Mutating a designed minibinder against the RelE toxin, step by step

The target is the addiction module toxin RelE from Lactobacillaceae, and the binder is a 74-residue minibinder.

Target sequence: MYAVKYEPQFKKDYKKFKKDHPELIKDFKNTVNQLVNKGKVGDGYDLHPLDKRGGNCSGHFDYHLSDGKVDVVVIYKPHKTNPIIRLVRIGNHGDLFEGKETY
Starting binder sequence: EEEEEEEEEREREFRRRVLPLQARAMNIVDEVEATGSASELIAAFLEDLEGEDEDTADAGMIFLLMMLGEVEEQ

A model of the two together, with the target as the first chain:
């Protein structure tokens, strides 16, 4: 069983996600259950490590909701030694990777 | 050295406290799904969060609200 922790920015991202994609909330909840139970998501979510020059995303993973039909990505970081998952971001690629006023 | 060991202990304690809260939250979600309401369980859950440290309480509350899904901040 994994404990889940939340970054401050994730809380803001989640509010926007709920507003923009209420149809995906159930899918997201399913992924959170998988993270709690297994520490990872299933094959249908295109899970992969996120490696970015500059190193600020080192040790992070991302996965995609909606079987890739809608551009919504979840970024999380597993703890190195304890079963703890940190939810970092949720949103579309433009918002998460192109650097907005907060990044 | 002491820093790393103390941080590791904090993370173990965080997990120890949060896991039961996540389980309680899932039971609350199941109750809402089955009967349409769990007001007393939610109130008791939120009251118990007041007895936890800030990180634990925050994680527990956010998990409950997320997993309730259709329950808005309204």
């Amino acid at each position: 069983m994994y404990a889940v922790k939340y970054e401050p920015q994730f809380k803001k991202d989640y509010k926007k996600f709920k507003k923009d994609h209420p149809e995906l909330i159930k899918d997201f909840k399913n992924t959170v259950n998988q993270l709690v139970n297994k520490g990872k998501v299933g094959d249908g979510y295109d899970l992969h490590p996120l490696d970015k020059r500059g190193g600020n995303c080192s040790g992070h993973f991302d996965y995609h909701l909606s079987d890739g039909k809608v551009d919504v990505v979840v970024i999380y970081k597993p703890h190195k030694t304890n079963p703890i998952i940190r939810l970092v971001r949720i949103g579309n690629h433009g918002d998460l990777f192109e650097g907005k006023e907060t990044y | 050295e002491e820093e790393e060991e103390e941080e590791e202990e904090r993370e173990r304690e965080f997990r120890r406290r949060v896991l039961p809260l996540q389980a309680r939250a899932m039971n609350i979600v199941d109750e809402v799904e089955a009967t349409g309401s769990a007001s007393e369980l939610i109130a008791a859950f939120l009251e118990d969060l007041e007895g936890e440290d800030e990180d634990t309480a925050d994680a527990g509350m956010i998990f409950l609200l997320m997993m309730l899904g259709e329950v808005e901040e309204q």

Every structure and every change in binding described here was computed, not measured.

The first step makes one mutation in the binder's helix 1, Gln22 to His. In the starting design, the Gln22 side chain hydrogen-bonds to the target's backbone at Tyr2 and Val4. Swap in His22 and the binder is predicted to end up weaker, so the starting design remains the current lead. His22 keeps the hydrogen bond to Val4 and gains packing against the target's Val36, but the one to Tyr2 is gone. Losing half of that polar pairing probably costs more than the new packing returns.

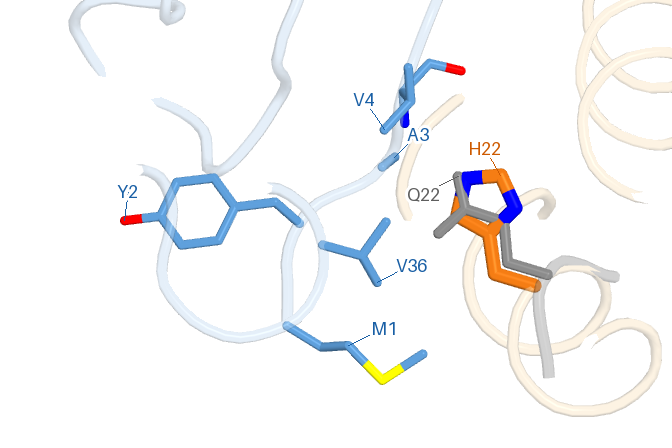
Binder mutation Gln22 to His, with the old side chain in gray, the new one in orange and target residues including Tyr2, Val4 and Val36 in blue. Only one of the repeated predictions is pictured each time, with dashes for its possible hydrogen bonds; some don't hold up in repeat predictions, and the text doesn't count them.

The next step pairs Glu11 to Arg in helix 1 with Glu73 to Lys in a loop near the end of the binder. Glu11 forms a salt bridge with the target's Lys5 and packs on His79 and Ile84; Glu73 has no steady contact. Given both mutations, the model would expect binding that is greatly diminished, and neither is kept. It gives no reliable placement for the pair, so there are no new contacts to read. A likely factor is charge: Arg11 would put a positive group where Glu11 had met a positive lysine.

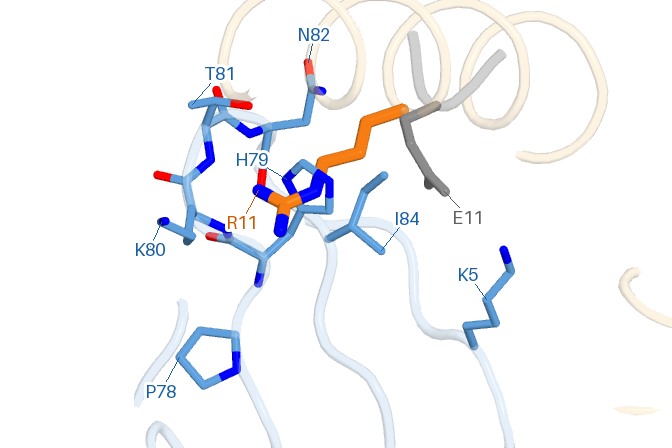
Binder mutation Glu11 to Arg, laid onto the earlier design's pose, near target residues Lys5, His79 and Ile84.

Two helix 3 mutations come together next: Ala59 to Pro and Phe63 to Met. Ala59 only grazes the target's Val4 and Tyr6, while Phe63 packs on Val32. After this pair, the predicted affinity for the target is lower, and the current lead stands. Pro59 still grazes the same two residues, and Met63 shifts its packing to Tyr6. Elsewhere, Glu8 loses its hydrogen bond to Thr81 and Phe14 loses its packing on Ala3 and Ile84, though Met26 and Val29 pick up contacts with Asn33 and Lys29. Proline fits poorly inside a helix, which may explain part of the disturbance.

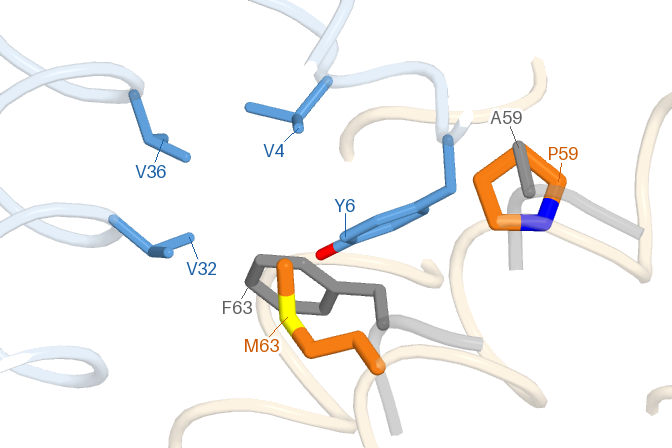
Binder mutations Phe63 to Met and Ala59 to Pro, near target residues Val4, Tyr6, Val32 and Val36.

Still on helix 3, this step combines Asp58 to Gln with Met67 to Trp. Asp58 forms a salt bridge with the target's Lys11. Met67 packs on Lys29 and Val32, and its backbone hydrogen-bonds to Lys29. Swap in Gln58 and Trp67 and the binder is predicted to end up much weaker; both are dropped. The model cannot place this variant with confidence. Gln58 has no charge to offer Lys11, and Trp67 is far bulkier than methionine; either could be at fault.

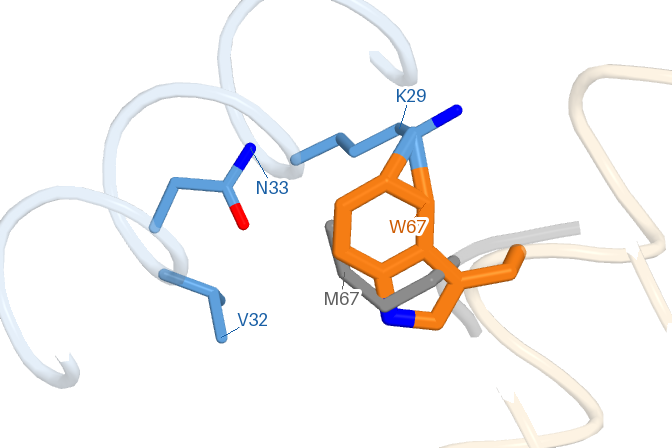
Binder mutation Met67 to Trp, near target residues Lys29, Val32 and Asn33.

Now Glu11 to Lys is combined with Phe63 to Tyr. As before, Glu11 pairs with the target's Lys5 and packs on His79 and Ile84, and Phe63 packs on Val32. Given these two mutations, the model would expect binding that is much reduced, so the lead is unchanged. With no trustworthy pose, the new contacts are unknown. Lys11 would face Lys5 with like charge, a plausible cause, though Tyr63 may contribute.

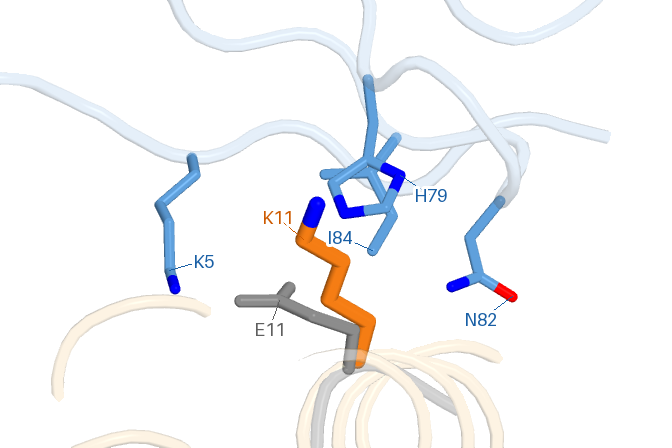
Binder mutation Glu11 to Lys, laid onto the earlier design's pose, near target residues Lys5, His79, Asn82 and Ile84.

The following step changes Phe63 to Ile and Met67 to Lys. In the current lead, these side chains both pack on the target's Val32, and Met67 also lies against Lys29. After the two mutations, the predicted affinity is far lower, and neither goes forward. Again, the binding pose is too uncertain to interpret. Lys67 would bring a positive charge close to Lys29, which is one likely problem.

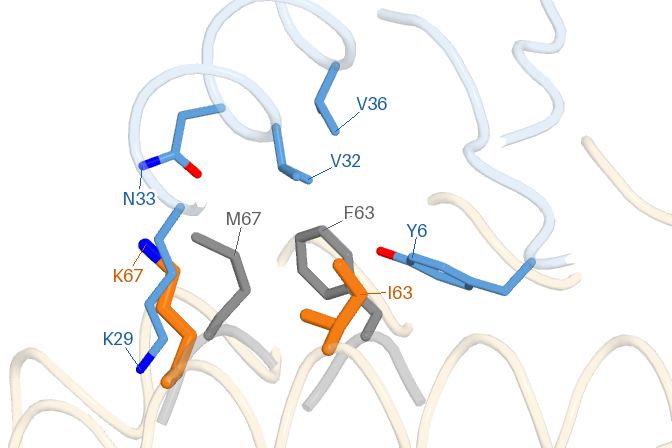
Binder mutations Met67 to Lys and Phe63 to Ile, near target residues Tyr6, Lys29 and Val32.

Back on helix 1, the mutation is Arg12 to Lys. Arg12 makes only slight contact with the target's Asn82. Swap in Lys12 and the binder is predicted to bind about as well as the current lead, which stays in place. Lys12 packs a little more firmly on Asn82, but the positive charge is preserved, so a small effect is unsurprising.

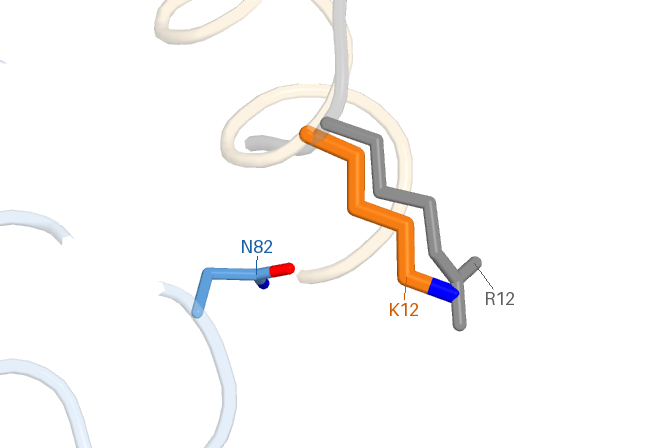
Binder mutation Arg12 to Lys, beside the target's Asn82.

Next come Val18 to Phe in helix 1 and Asp58 to Met in helix 3. Val18 packs on the target's Ala3, and Asp58 holds its salt bridge with Lys11. Given this pair, the model would expect weaker binding, and the mutations are set aside. Phe18 still packs on Ala3, but Met58 has no steady contact. Gln22 and Met26 gain packing on Val36, and Met26 also reaches Asn33, while Glu11 loses its salt bridge with Lys5 and its packing on Ile84, and Phe14 leaves Ala3. The loss of two charge pairs probably outweighs the added packing.

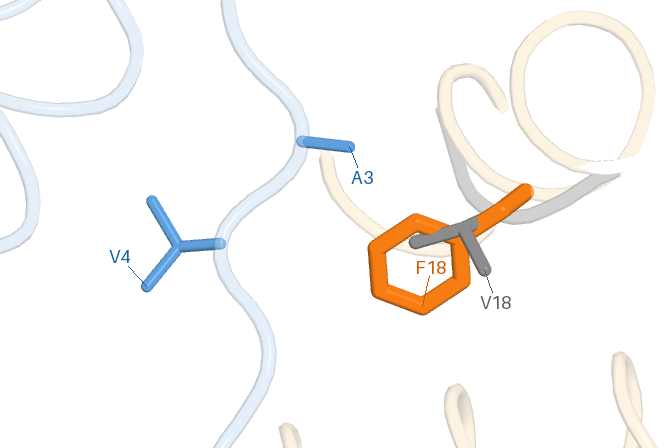
Binder mutation Val18 to Phe, near target residues Ala3 and Val4.

A single mutation follows, Ala59 to Glu in helix 3. Ala59 is small and just brushes the target's Val4 and Tyr6. After the change, the predicted affinity is far lower, so Ala59 stays. The model offers no dependable pose. A larger, charged side chain is probably a poor match for a tight spot beside valine and tyrosine.

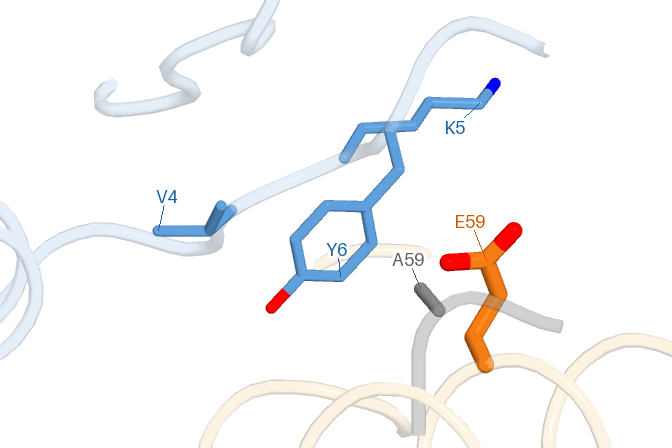
Binder mutation Ala59 to Glu, near target residues Val4, Lys5 and Tyr6.

This step joins Glu11 to Lys with Asp58 to Asn. Both original residues form salt bridges with target lysines: Glu11 with Lys5, Asp58 with Lys11. Swap in Lys11 and Asn58 and the binder is predicted to end up much weaker; the lead keeps both acids. No confident placement emerges here either. The simplest inference is electrostatic, since one acid becomes a base and the other loses its charge.

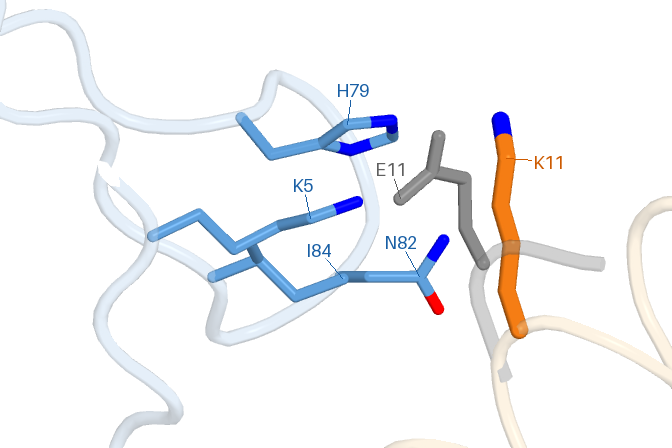
Binder mutation Glu11 to Lys, near target residues Lys5, His79, Asn82 and Ile84.

Near the start of helix 1, the mutation is Glu8 to Phe. Glu8 hydrogen-bonds to the target's Thr81 and packs on it. Given Phe8, the model would expect binding that is essentially unaltered, and the current lead is retained. Phe8 packs on Thr81 and Asn82, and its backbone hydrogen-bonds to Asn82. Nearby, Glu11 trades its salt bridge with Lys5 for a hydrogen bond to His79. These gains and losses may roughly cancel.

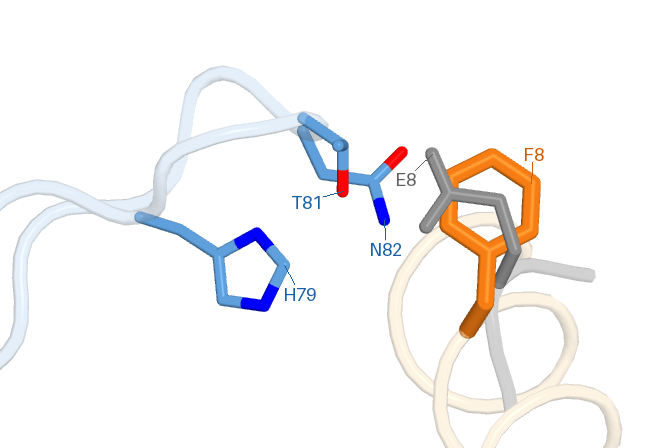
Binder mutation Glu8 to Phe, near target residues His79, Thr81 and Asn82.

Position 22 returns with Gln22 to Leu. The Gln22 side chain still hydrogen-bonds to the target's backbone at Tyr2 and Val4. After the mutation, the affinity is predicted to be far lower, and Gln22 remains. The variant's pose is unreliable, but leucine cannot form side-chain hydrogen bonds, so those to the backbone would be lost.

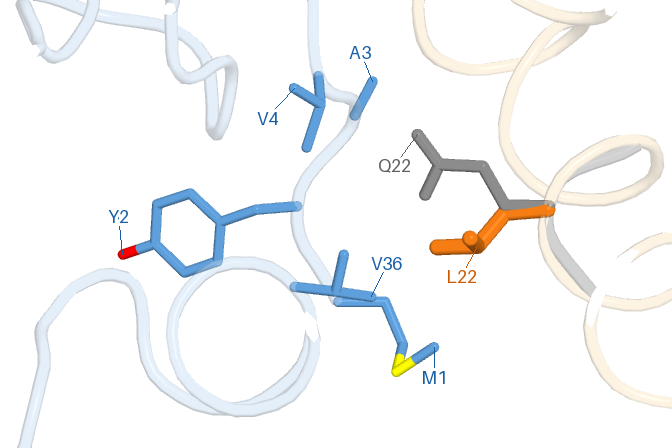
Binder mutation Gln22 to Leu, laid onto the earlier design's pose, near target residues Tyr2, Val4 and Val36.

On helix 3, Met66 to Arg is tried alone. Met66 packs on a greasy, largely aromatic group of target residues: Tyr6, Tyr14, Phe28 and Val32. Swap in Arg66 and the binder is predicted to end up far weaker, so methionine stays. The model finds no clear pose. Placing a charged side chain among these residues is probably unfavorable.

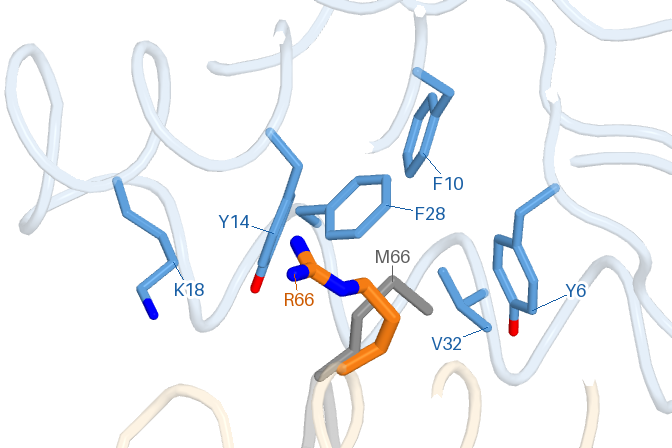
Binder mutation Met66 to Arg, laid onto the earlier design's pose, near target residues Tyr6, Tyr14, Phe28 and Val32.

The next pair is Glu11 to Met and Met66 to Tyr. Glu11 has its salt bridge with the target's Lys5 and its packing on His79 and Ile84; Met66 sits in the pocket just described. Given both, the model would expect improved binding, and this variant becomes the current lead. Met11 keeps the packing on His79 and Ile84, while the binder's Asp55 takes up a salt bridge with Lys5. Tyr66 packs on Tyr6, Phe10, Tyr14 and Phe28, where an aromatic ring seems well matched. The two mutations came together, so their shares cannot be separated.

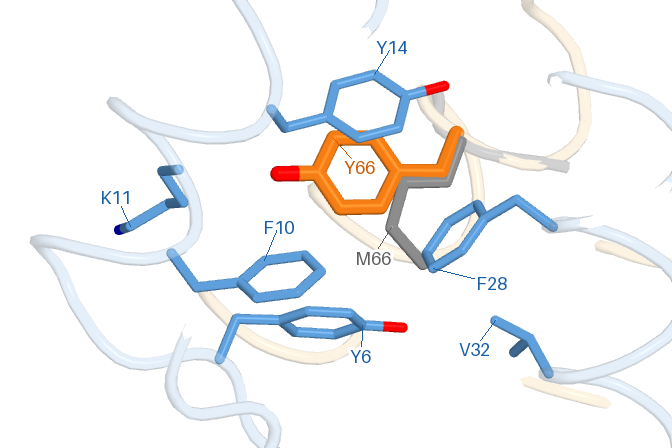
Binder mutation Met66 to Tyr, near target residues Tyr6, Phe10, Tyr14 and Phe28.

Working from that new lead, this step makes Glu4 to Asp in helix 1. Glu4 has no steady contact with the target. After the mutation, the affinity is predicted to be higher, and Asp4 is carried forward. Yet Asp4 does not touch the target steadily either, and the negative charge is the same. The contacts do not explain this gain.

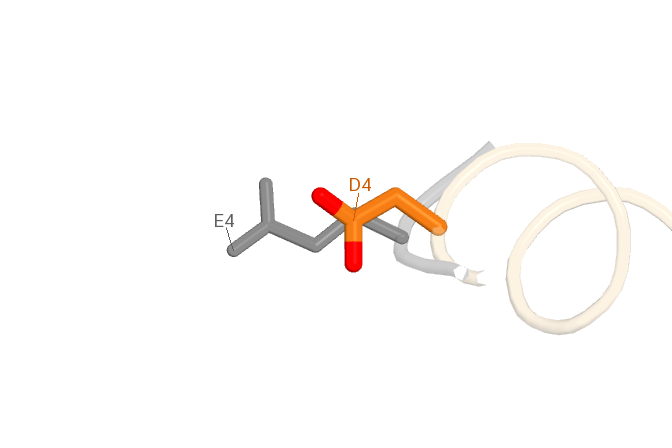
Binder mutation Glu4 to Asp, with no target residue close enough to be drawn.

Two more helix 1 mutations are now added to the lead: Glu8 to Pro and Arg10 to Tyr. Glu8 here hydrogen-bonds to the target's Thr81 and Asn82, while Arg10 has no steady contact. Swap in Pro8 and Tyr10 and the binder is predicted to end up much weaker; neither is kept. The pose cannot be trusted. Proline lacks a side chain able to replace Glu8's hydrogen bonds and may also disturb the helix.

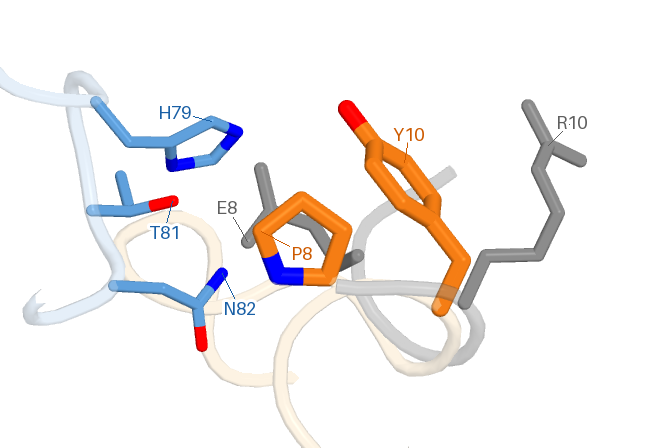
Binder mutations Glu8 to Pro and Arg10 to Tyr, laid onto the earlier design's pose, near target residues His79, Thr81 and Asn82.

Out in the loop, the mutation is Glu73 to Asp. Glu73 makes no steady contact with the target. Given Asp73, the model would expect binding on a par with the current lead, which is left as it was. Asp73 comes only loosely near the target's Lys15, and Glu8 loses its hydrogen bond to Asn82. With the charge conserved at the edge of the interface, little change is reasonable.

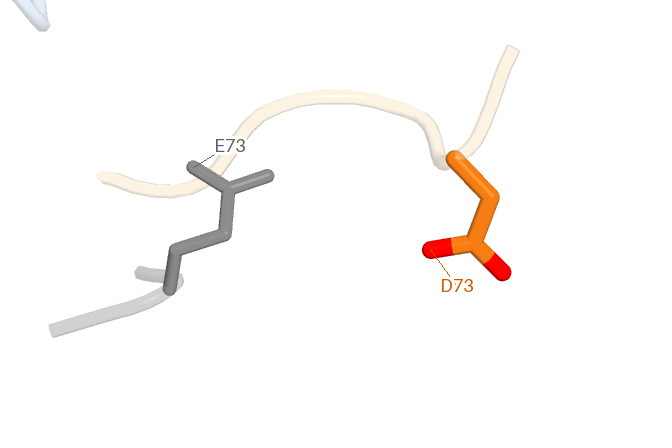
Binder mutation Glu73 to Asp, with the old binder laid onto the new pose and no target residue close enough to be drawn.

The overall best design therefore carries Glu4 to Asp, Glu11 to Met and Met66 to Tyr, and is predicted to bind far better than the starting design.

Final binder sequence: EEEDEEEEERMREFRRRVLPLQARAMNIVDEVEATGSASELIAAFLEDLEGEDEDTADAGMIFLLYMLGEVEEQ

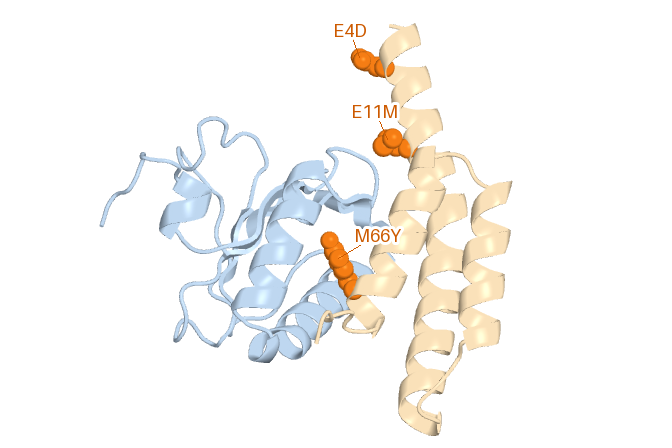
The whole final complex, with the target in pale blue, the binder in pale orange and the side chains that differ from the start as orange spheres.

What does this target want from a binder? On helix 1, the predictions favor Gln22, whose side chain hydrogen-bonds to the backbone of Tyr2 and Val4; both replacements tried alone did worse. Position 11 favors a side chain that packs on His79 and Ile84. Met11 appears in the best design and Glu11 served the earlier ones, whereas Lys or Arg appeared only in variants that fared far worse, always alongside another mutation. Phe14, Arg15, Val18 and Leu19 complete this face around Met1 to Ala3 and Ile84, though only Val18 was varied, and only in a pair.

On helix 3, position 66 favors an uncharged side chain that packs among Tyr6, Tyr14 and Phe28. Tyrosine is in the best design, and arginine alone was strongly disfavored. Position 59 favors something small like alanine, not glutamate. Acids suit the target's lysines: Asp55 faces Lys5, and Asp58 faces Lys11. Replacing Asp58, Phe63 or Met67 always coincided with weaker predicted binding, but always in pairs, so keeping them is a cautious choice, not a proven rule. Positions 8 and 12 tolerate some changes, but the predictions give no support for proline at 8. The benefit of Asp4 remains unexplained, a reminder that visible contacts do not account for everything.